# Designing a minibinder against a Hydrogenedentes monooxygenase

A binder for this site had to cover greasy side chains while accommodating the charges and exposed backbone around them. On the target, an antibiotic biosynthesis monooxygenase from a Hydrogenedentes bacterium, the site combined aliphatic and aromatic residues on helices and strands, a loop rich in glycine and proline, and a scattering of lysines and glutamates.

Target sequence (possibly one domain of the protein): MISVIAKIPLQEGKADEFTEAFKEVAKGVATEEGNFLYSLNFSKKEPDLAVIMERYQDKEALGVHSESDHYKAFGPRIKDLVAGPPEVVIMKEIIVA

The starting design was a helical minibinder of 83 residues: SRVVEEYERTLDELAREVETARGAEVSEEVLSRIRDAIVKASAMLNEAPLPPRLEREIGRVLRELEELKAEAKERLREARAAQ

A model of the two together, with the target as the first chain:
Amino acid sequence: MISVIAKIPLQEGKADEFTEAFKEVAKGVATEEGNFLYSLNFSKKEPDLAVIMERYQDKEALGVHSESDHYKAFGPRIKDLVAGPPEVVIMKEIIVA
Amino acid sequence: SRVVEEYERTLDELAREVETARGAEVSEEVLSRIRDAIVKASAMLNEAPLPPRLEREIGRVLRELEELKAEAKERLREARAAQ
Repeated sequence: MISVIAKIPLQEGKADEFTEAFKEVAKGVATEEGNFLYSLNFSKKEPDLAVIMERYQDKEALGVHSESDHYKAFGPRIKDLVAGPPEVVIMKEIIVA
Repeated sequence: SRVVEEYERTLDELAREVETARGAEVSEEVLSRIRDAIVKASAMLNEAPLPPRLEREIGRVLRELEELKAEAKERLREARAAQ
């Protein structure tokens, strides 16, 4: 299985608006047969850094997510909320307890 | 700016992935690298505010990666059929 971490820097004070946009894309992601996790996280230390944690069956399933209509609709909702480029780390899961 | 420099660095990395894939013998590893690059380019286009120039350049790189993916998949299919 594949794990993904996407770190998205937000403009100051935009976390609530980003969260609303995330709720919508998450509804679409819930229909993806190959997705097993799609969560939005913020740490106390970095309240303006959105961290999305994702799990997929394989890289093909991740590609399906990237090409999906719900993901493409997410972009316009967040373009005015983000402050810079996303950092995307794609990883093979080695051990899961 | 620092933000623009970070975008350009990511674009340069994606462009290098294109060149590496063009020069490599087809393999599942090469296909996997192409797929990763496509996801990263798509995230840049979908999740970042880009100046028009960078949007065009990343879009061009994404199209090249999609073509390389299609070619790699076809060549891998042909190699398996020849076994």

Its second helix supplied most of the interface, running from the target's K59, L62 and I90 to Y71, I78 and K79. Its first helix lay against the target's loop at G84 and P85.

Each effect described here rests on a structure prediction model's rating of the interface, so structures and outcomes alike were computed, not measured. Every trial made one mutation in the reference, meaning the best design up to that point, and was compared with it.

## Trial 1: V39A

V39A, in the binder's second helix, was predicted to be deleterious. The valine had packed against the target's L62 and I90, and with alanine the model could not place the binder reliably. A lone methyl group probably fell short of these aliphatic side chains, although the uncertain structure could not confirm this. The starting design remained the reference.

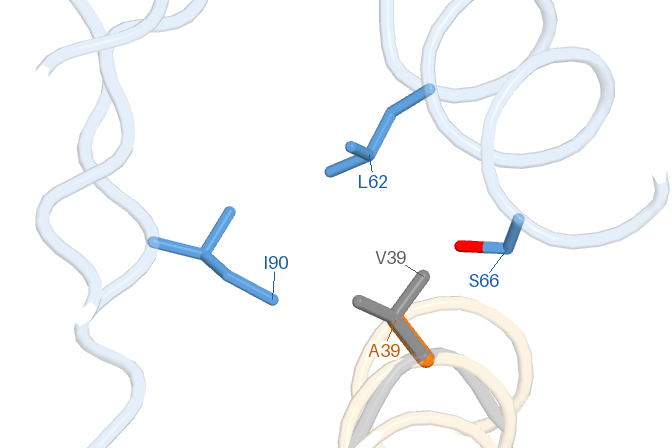
V39A, laid onto the earlier design's pose, with the old side chain in gray, the new one in orange and the target's L62, S66 and I90 in blue. Only one of the repeated predictions is pictured each time, with dashes for its possible hydrogen bonds; the description keeps to bonds found in a majority of the models.

## Trial 2: E66R

With E66R, in the third helix, the design was expected to be a much stronger binder. The binder's glutamate had sat close to the target's E67, bringing negative charges together. Arginine formed a salt bridge with that same residue, so the gain probably came from replacing a repulsion with an attraction. This variant became the reference.

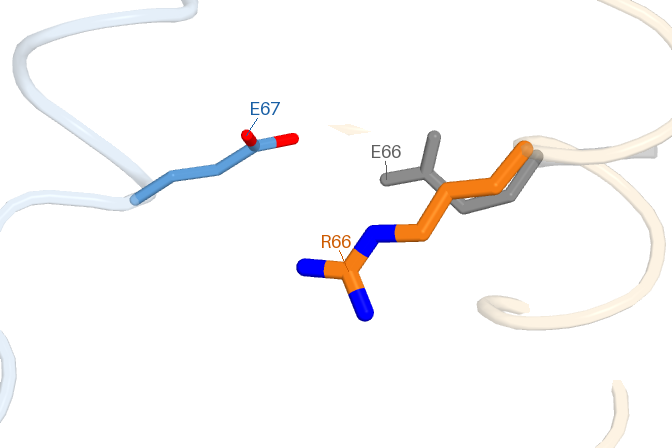
E66R in the binder, shown with the target's E67.

## Trial 3: N46V

N46V, in the second helix, made the design less likely to bind, by the model. Asparagine had both packed against the target's Y71 and hydrogen-bonded to its backbone. Valine packed against Y71 and F74 but had no polar group to make the bond. Elsewhere, the binder's E47 reached the target's I8, and R66 came near the like charge of the target's K72. The added packing apparently did not repay the lost bond, and N46 was kept.

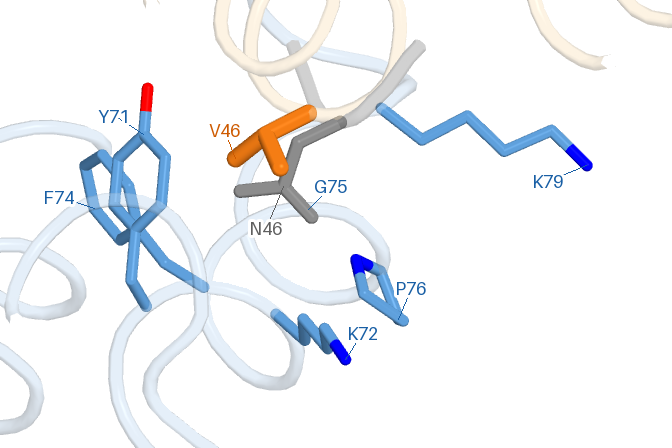
N46V beside the target's Y71, K72, F74 and G75.

## Trial 4: N46W

The N46W variant was expected to be a far weaker binder. Where asparagine had been bonded to the backbone of the target's Y71, tryptophan left the model without a dependable complex. The indole may have been too bulky to lie against the target's helix, and it was unlikely to reproduce the geometry of the small amide. The mutation was dropped.

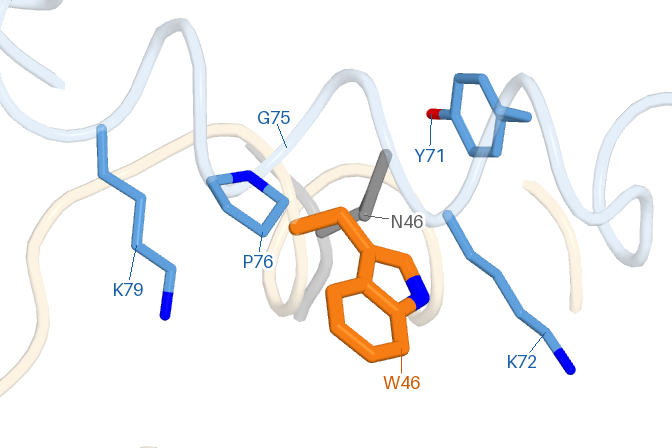
N46W with the target's Y71, K72, G75, P76 and K79.

## Trial 5: E47L

E47L, at the next position in the second helix, was predicted to be beneficial. In the reference, glutamate had hydrogen-bonded to the target's Y71 and packed against Y71 and I78. Leucine gave up the bond, kept that packing and also engaged F74 and P86. Burying a carboxylate among such nonpolar residues means stripping away its water, a cost that the hydrogen bond probably did not cover. L47 joined R66 in the reference.

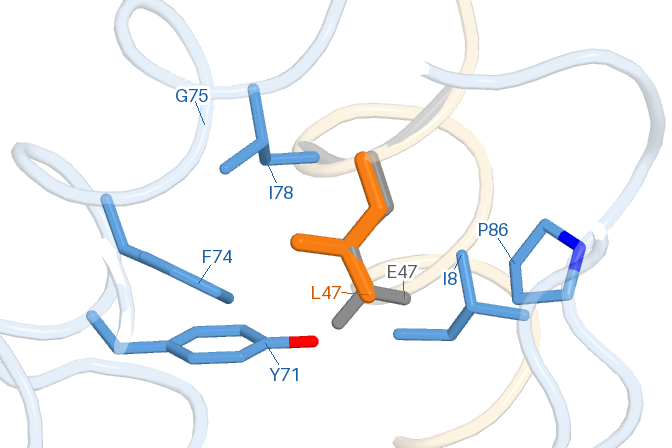
E47L among the target's I8, Y71, F74, I78 and P86.

## Trial 6: I58F

The model rated the design more likely to bind with I58F, in the third helix. Neither isoleucine nor phenylalanine made consistent contact with the target, and the binder's M44 lost its packing against the target's P86. The contacts therefore did not explain the gain, though a change in the binder's internal packing was one possibility. F58 was carried forward along with R66 and L47.

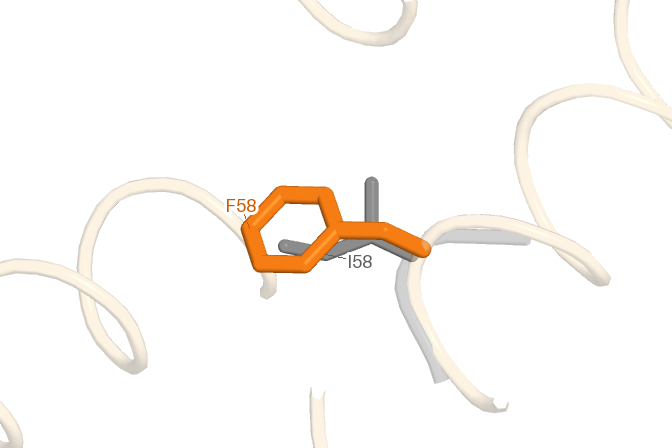
I58F, with no target residue close enough to be drawn.

## Trial 7: K40L

A weaker binder was expected from K40L, in the second helix. Lysine had only grazed the target's V88 and I90, and leucine only grazed V88, while the binder's M44 regained contact with the target's P86. The greasier side chain thus found no real packing of its own. Such small differences gave no clear reason for the loss, and K40 stayed.

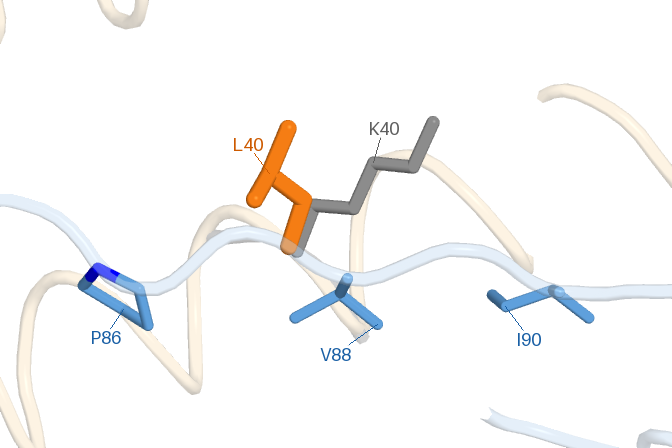
K40L near the target's P86, V88 and I90.

## Trial 8: P49K

P49K, in the loop after the second helix, was predicted to be neutral. Proline had rested on the target's V82, whereas lysine formed a salt bridge with the target's D80. The binder's M44 gained contact with the target's P86, N46 bonded to the backbone of G75, and L47 traded I78 for I8. Gains and losses may have cancelled, particularly as salt bridges open to water often add little. The reference was unchanged.

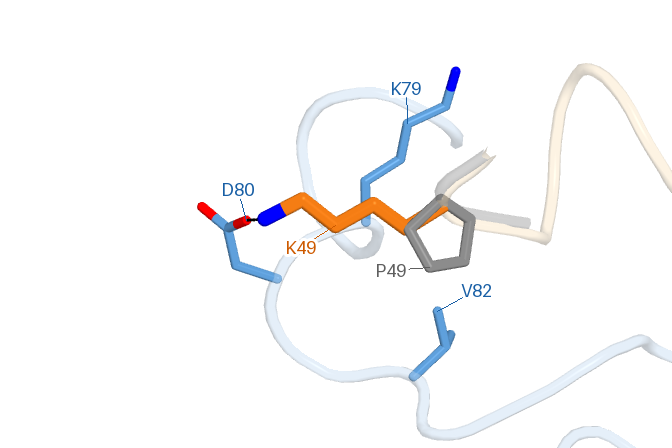
P49K with the target's K79, D80 and V82.

## Trial 9: A41V

A41V, in the second helix, left the design about as likely to bind, by the model. Neither residue had a lasting contact with the target, which suggested that the extra methyl groups were tolerated but had nothing to offer the interface. Alanine was retained.

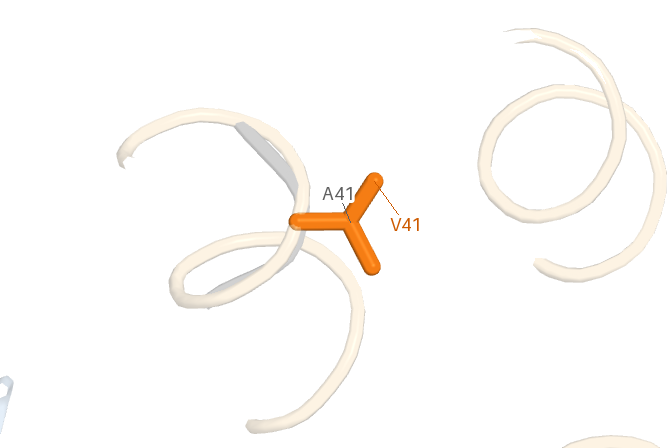
A41V, with no target residue near enough to appear.

## Trial 10: N46H

N46H was predicted to be deleterious. Histidine packed against the target's Y71 and K72 but lacked asparagine's hydrogen bond to the Y71 backbone, and the binder's D36 stopped packing against the target's K59. Although histidine can donate a hydrogen bond, its ring presumably held the donor in an unsuitable place. The reference kept N46.

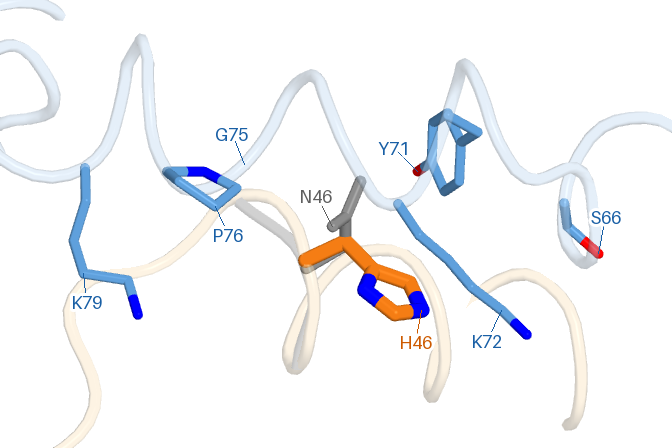
N46H alongside the target's S66, Y71, K72 and G75.

## Trial 11: V3S

With V3S, near the start of the first helix, the design was expected to be neither a stronger nor a weaker binder. Valine had brushed the target's A83 and G84, and serine hydrogen-bonded to the backbone of A83. At the rim of the interface, that bond probably just replaced one with water. The mutation was not adopted.

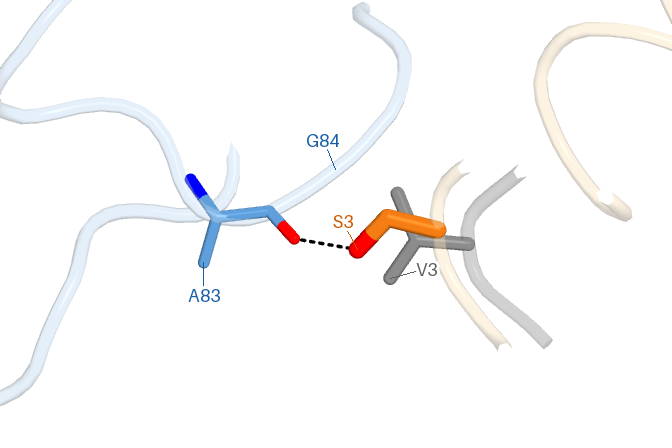
V3S next to the target's A83 and G84.

## Trial 12: L47M

The predicted effect of L47M was neutral. Leucine had packed against the target's Y71, F74, I78 and P86. Methionine kept I78 and P86 and reached I8 in place of the aromatic residues, while the binder's D36 lost its packing against the target's K59. This patch seemed to need a nonpolar side chain of about this size more than one exact shape. L47 stayed in the reference.

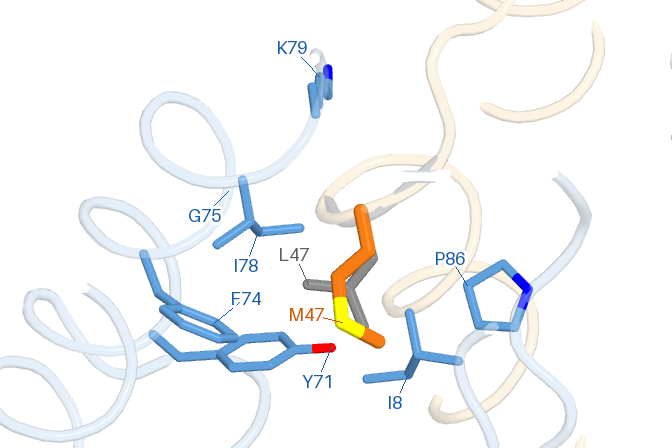
L47M surrounded by the target's I8, Y71, F74, I78 and P86.

## Trial 13: A43P

A43P, within the second helix, made the design far less likely to bind, by the model. Alanine had lightly touched the target's Y71, P86 and V88, and the proline variant gave no trustworthy placement. Proline lacks the backbone NH that a helix needs and crowds the preceding turn, so it may have distorted the main binding helix. It was discarded.

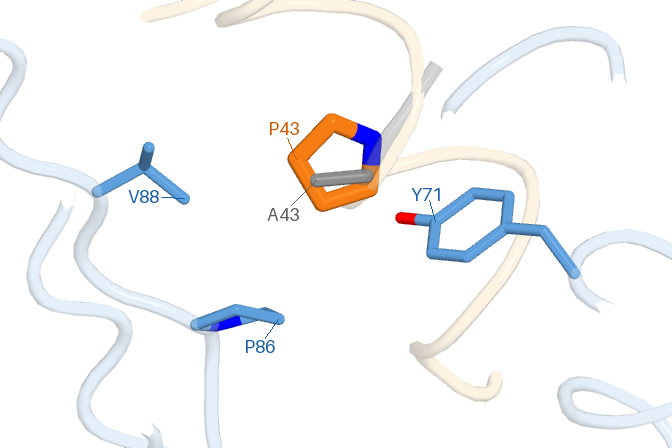
A43P with the target's Y71, P86 and V88.

## Trial 14: A43M

A43M was predicted to be strongly deleterious. Methionine turned alanine's light touch into packing against the target's Y71 and V88. The binder's E55 also gained a salt bridge with the target's K79, while M44 lost contact with the target's P85. A plausible reading was that the longer side chain fitted only by shifting the helix from its preferred position. A43 was kept.

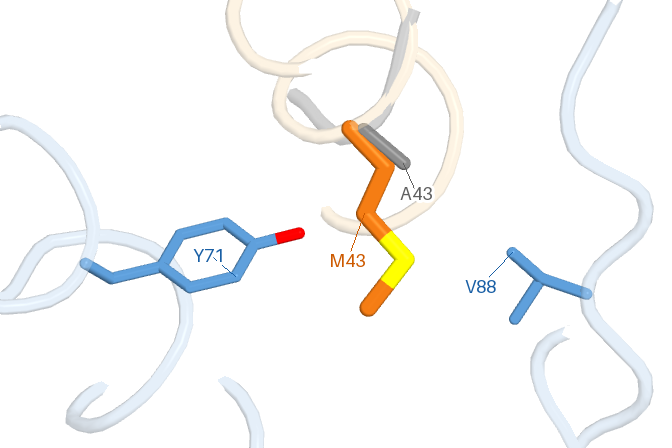
A43M beside the target's Y71 and V88.

## Trial 15: A43I

The A43I variant was expected to be a much weaker binder. Isoleucine packed against the target's P86 and V88, which alanine had only skimmed, and no longer touched Y71. Since flexible methionine and branched isoleucine had both fared badly, limited room seemed the likeliest cause. Alanine's faint contacts had probably marked a close approach of the helix, with no cavity to fill. The reference stood.

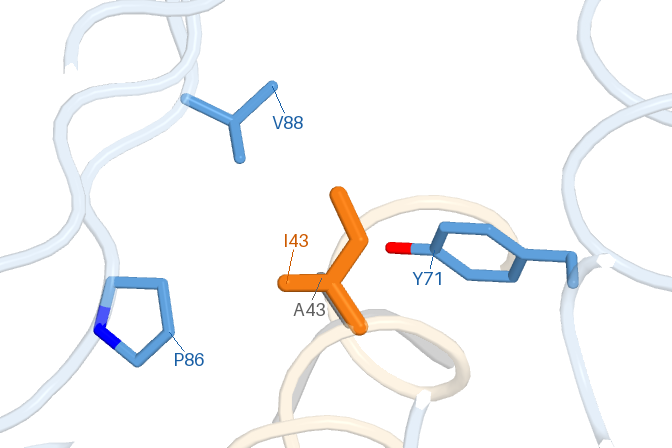
A43I facing the target's Y71, P86 and V88.

## Trial 16: N46S

By the model, N46S left the design less likely to bind. Serine still packed against the target's Y71 but did not bond to its backbone, probably being too short, while the binder's M44 picked up the target's P86. Valine, histidine and serine had all lost this bond and all fared worse, which pointed to the reach and geometry of asparagine's amide. N46 was retained.

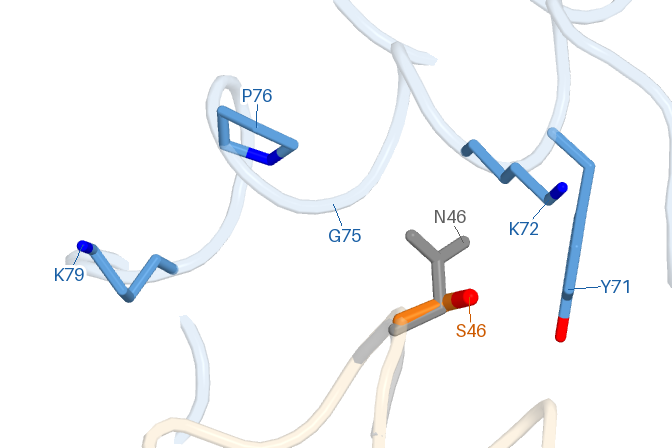
N46S near the target's Y71, K72 and G75.

## Trial 17: Y7T

Y7T, in the first helix, was predicted to be neutral. Tyrosine had lain against the target's G84 and P85, whereas threonine hardly reached P85. Meanwhile the binder's M44 packed against the target's P86, and A48 packed against P85 and made a backbone hydrogen bond to K79. These contacts may have compensated for the missing ring. The reference kept Y7.

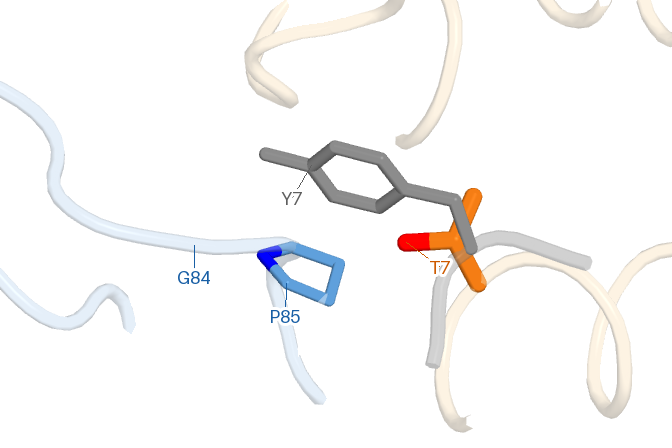
Y7T with the target's G84 and P85.

## Trial 18: Y7H

A far weaker binder was expected with Y7H. Histidine kept tyrosine's packing against the target's P85 but lost G84, and the binder's M44 gained the target's P86. Threonine had given up more of this packing with no predicted penalty, so the lost contact alone did not account for the result. The mutation was not carried forward.

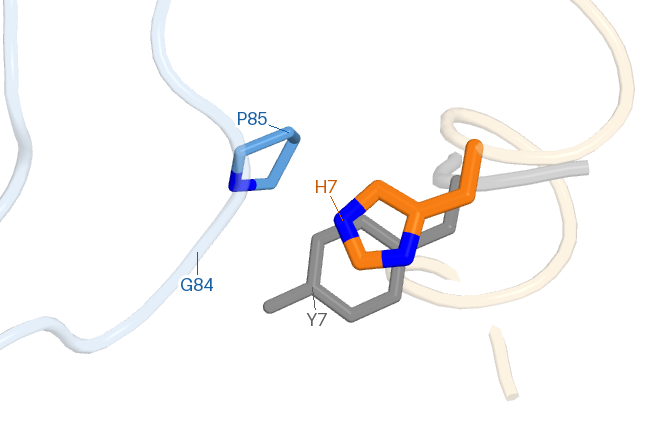
Y7H beside the target's G84 and P85.

## The final design

The best design carried E66R, E47L and I58F. It had a confidently predicted interface and was expected to be a much stronger binder than the starting design.

Final sequence: SRVVEEYERTLDELAREVETARGAEVSEEVLSRIRDAIVKASAMLNLAPLPPRLEREFGRVLRELRELKAEAKERLREARAAQ

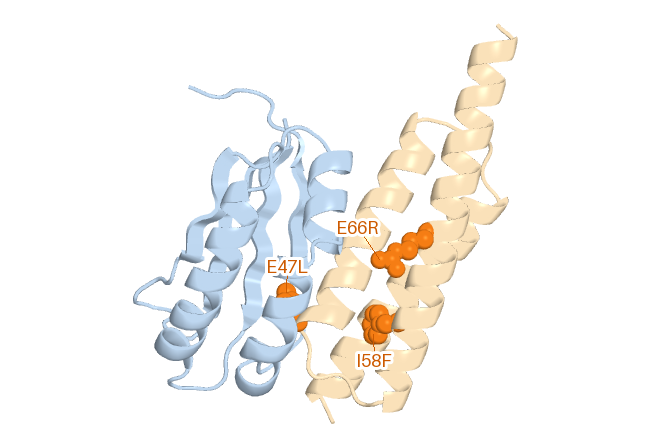
The whole final complex, with the target in pale blue, the binder in pale orange and the side chains that differ from the start as orange spheres.

## What this target wants from a binder

The predictions favored an intact second helix carrying most of the interface. Position 39 needed more than alanine to cover the target's L62 and I90, and valine served. Position 43 favored alanine opposite the target's Y71, P86 and V88. Position 46 favored asparagine, bonded to the backbone of the target's Y71, over every replacement tried. Position 47 suited leucine or methionine on the nonpolar patch around the target's I78 and P86. On the third helix, the model favored arginine at 66, opposite the target's E67, and phenylalanine at 58 for reasons the contacts did not reveal.

Other contacts in the final model went untested: the binder's S32 and D36 with the target's K59, D36 with I90, E6 and M44 with P85, and L45 through a backbone hydrogen bond with K79. Positions 3, 41 and 49 accepted the substitutions tried without predicted benefit, and position 7 accepted threonine.

The predictions argued against an acid facing the target's E67, a carboxylate at binder position 47, bulk or proline at 43, leucine at 40 and histidine at 7. Added contacts were no guarantee of a better prediction, and the gains that could be explained came from matching a side chain's charge or polarity to the surface it faced.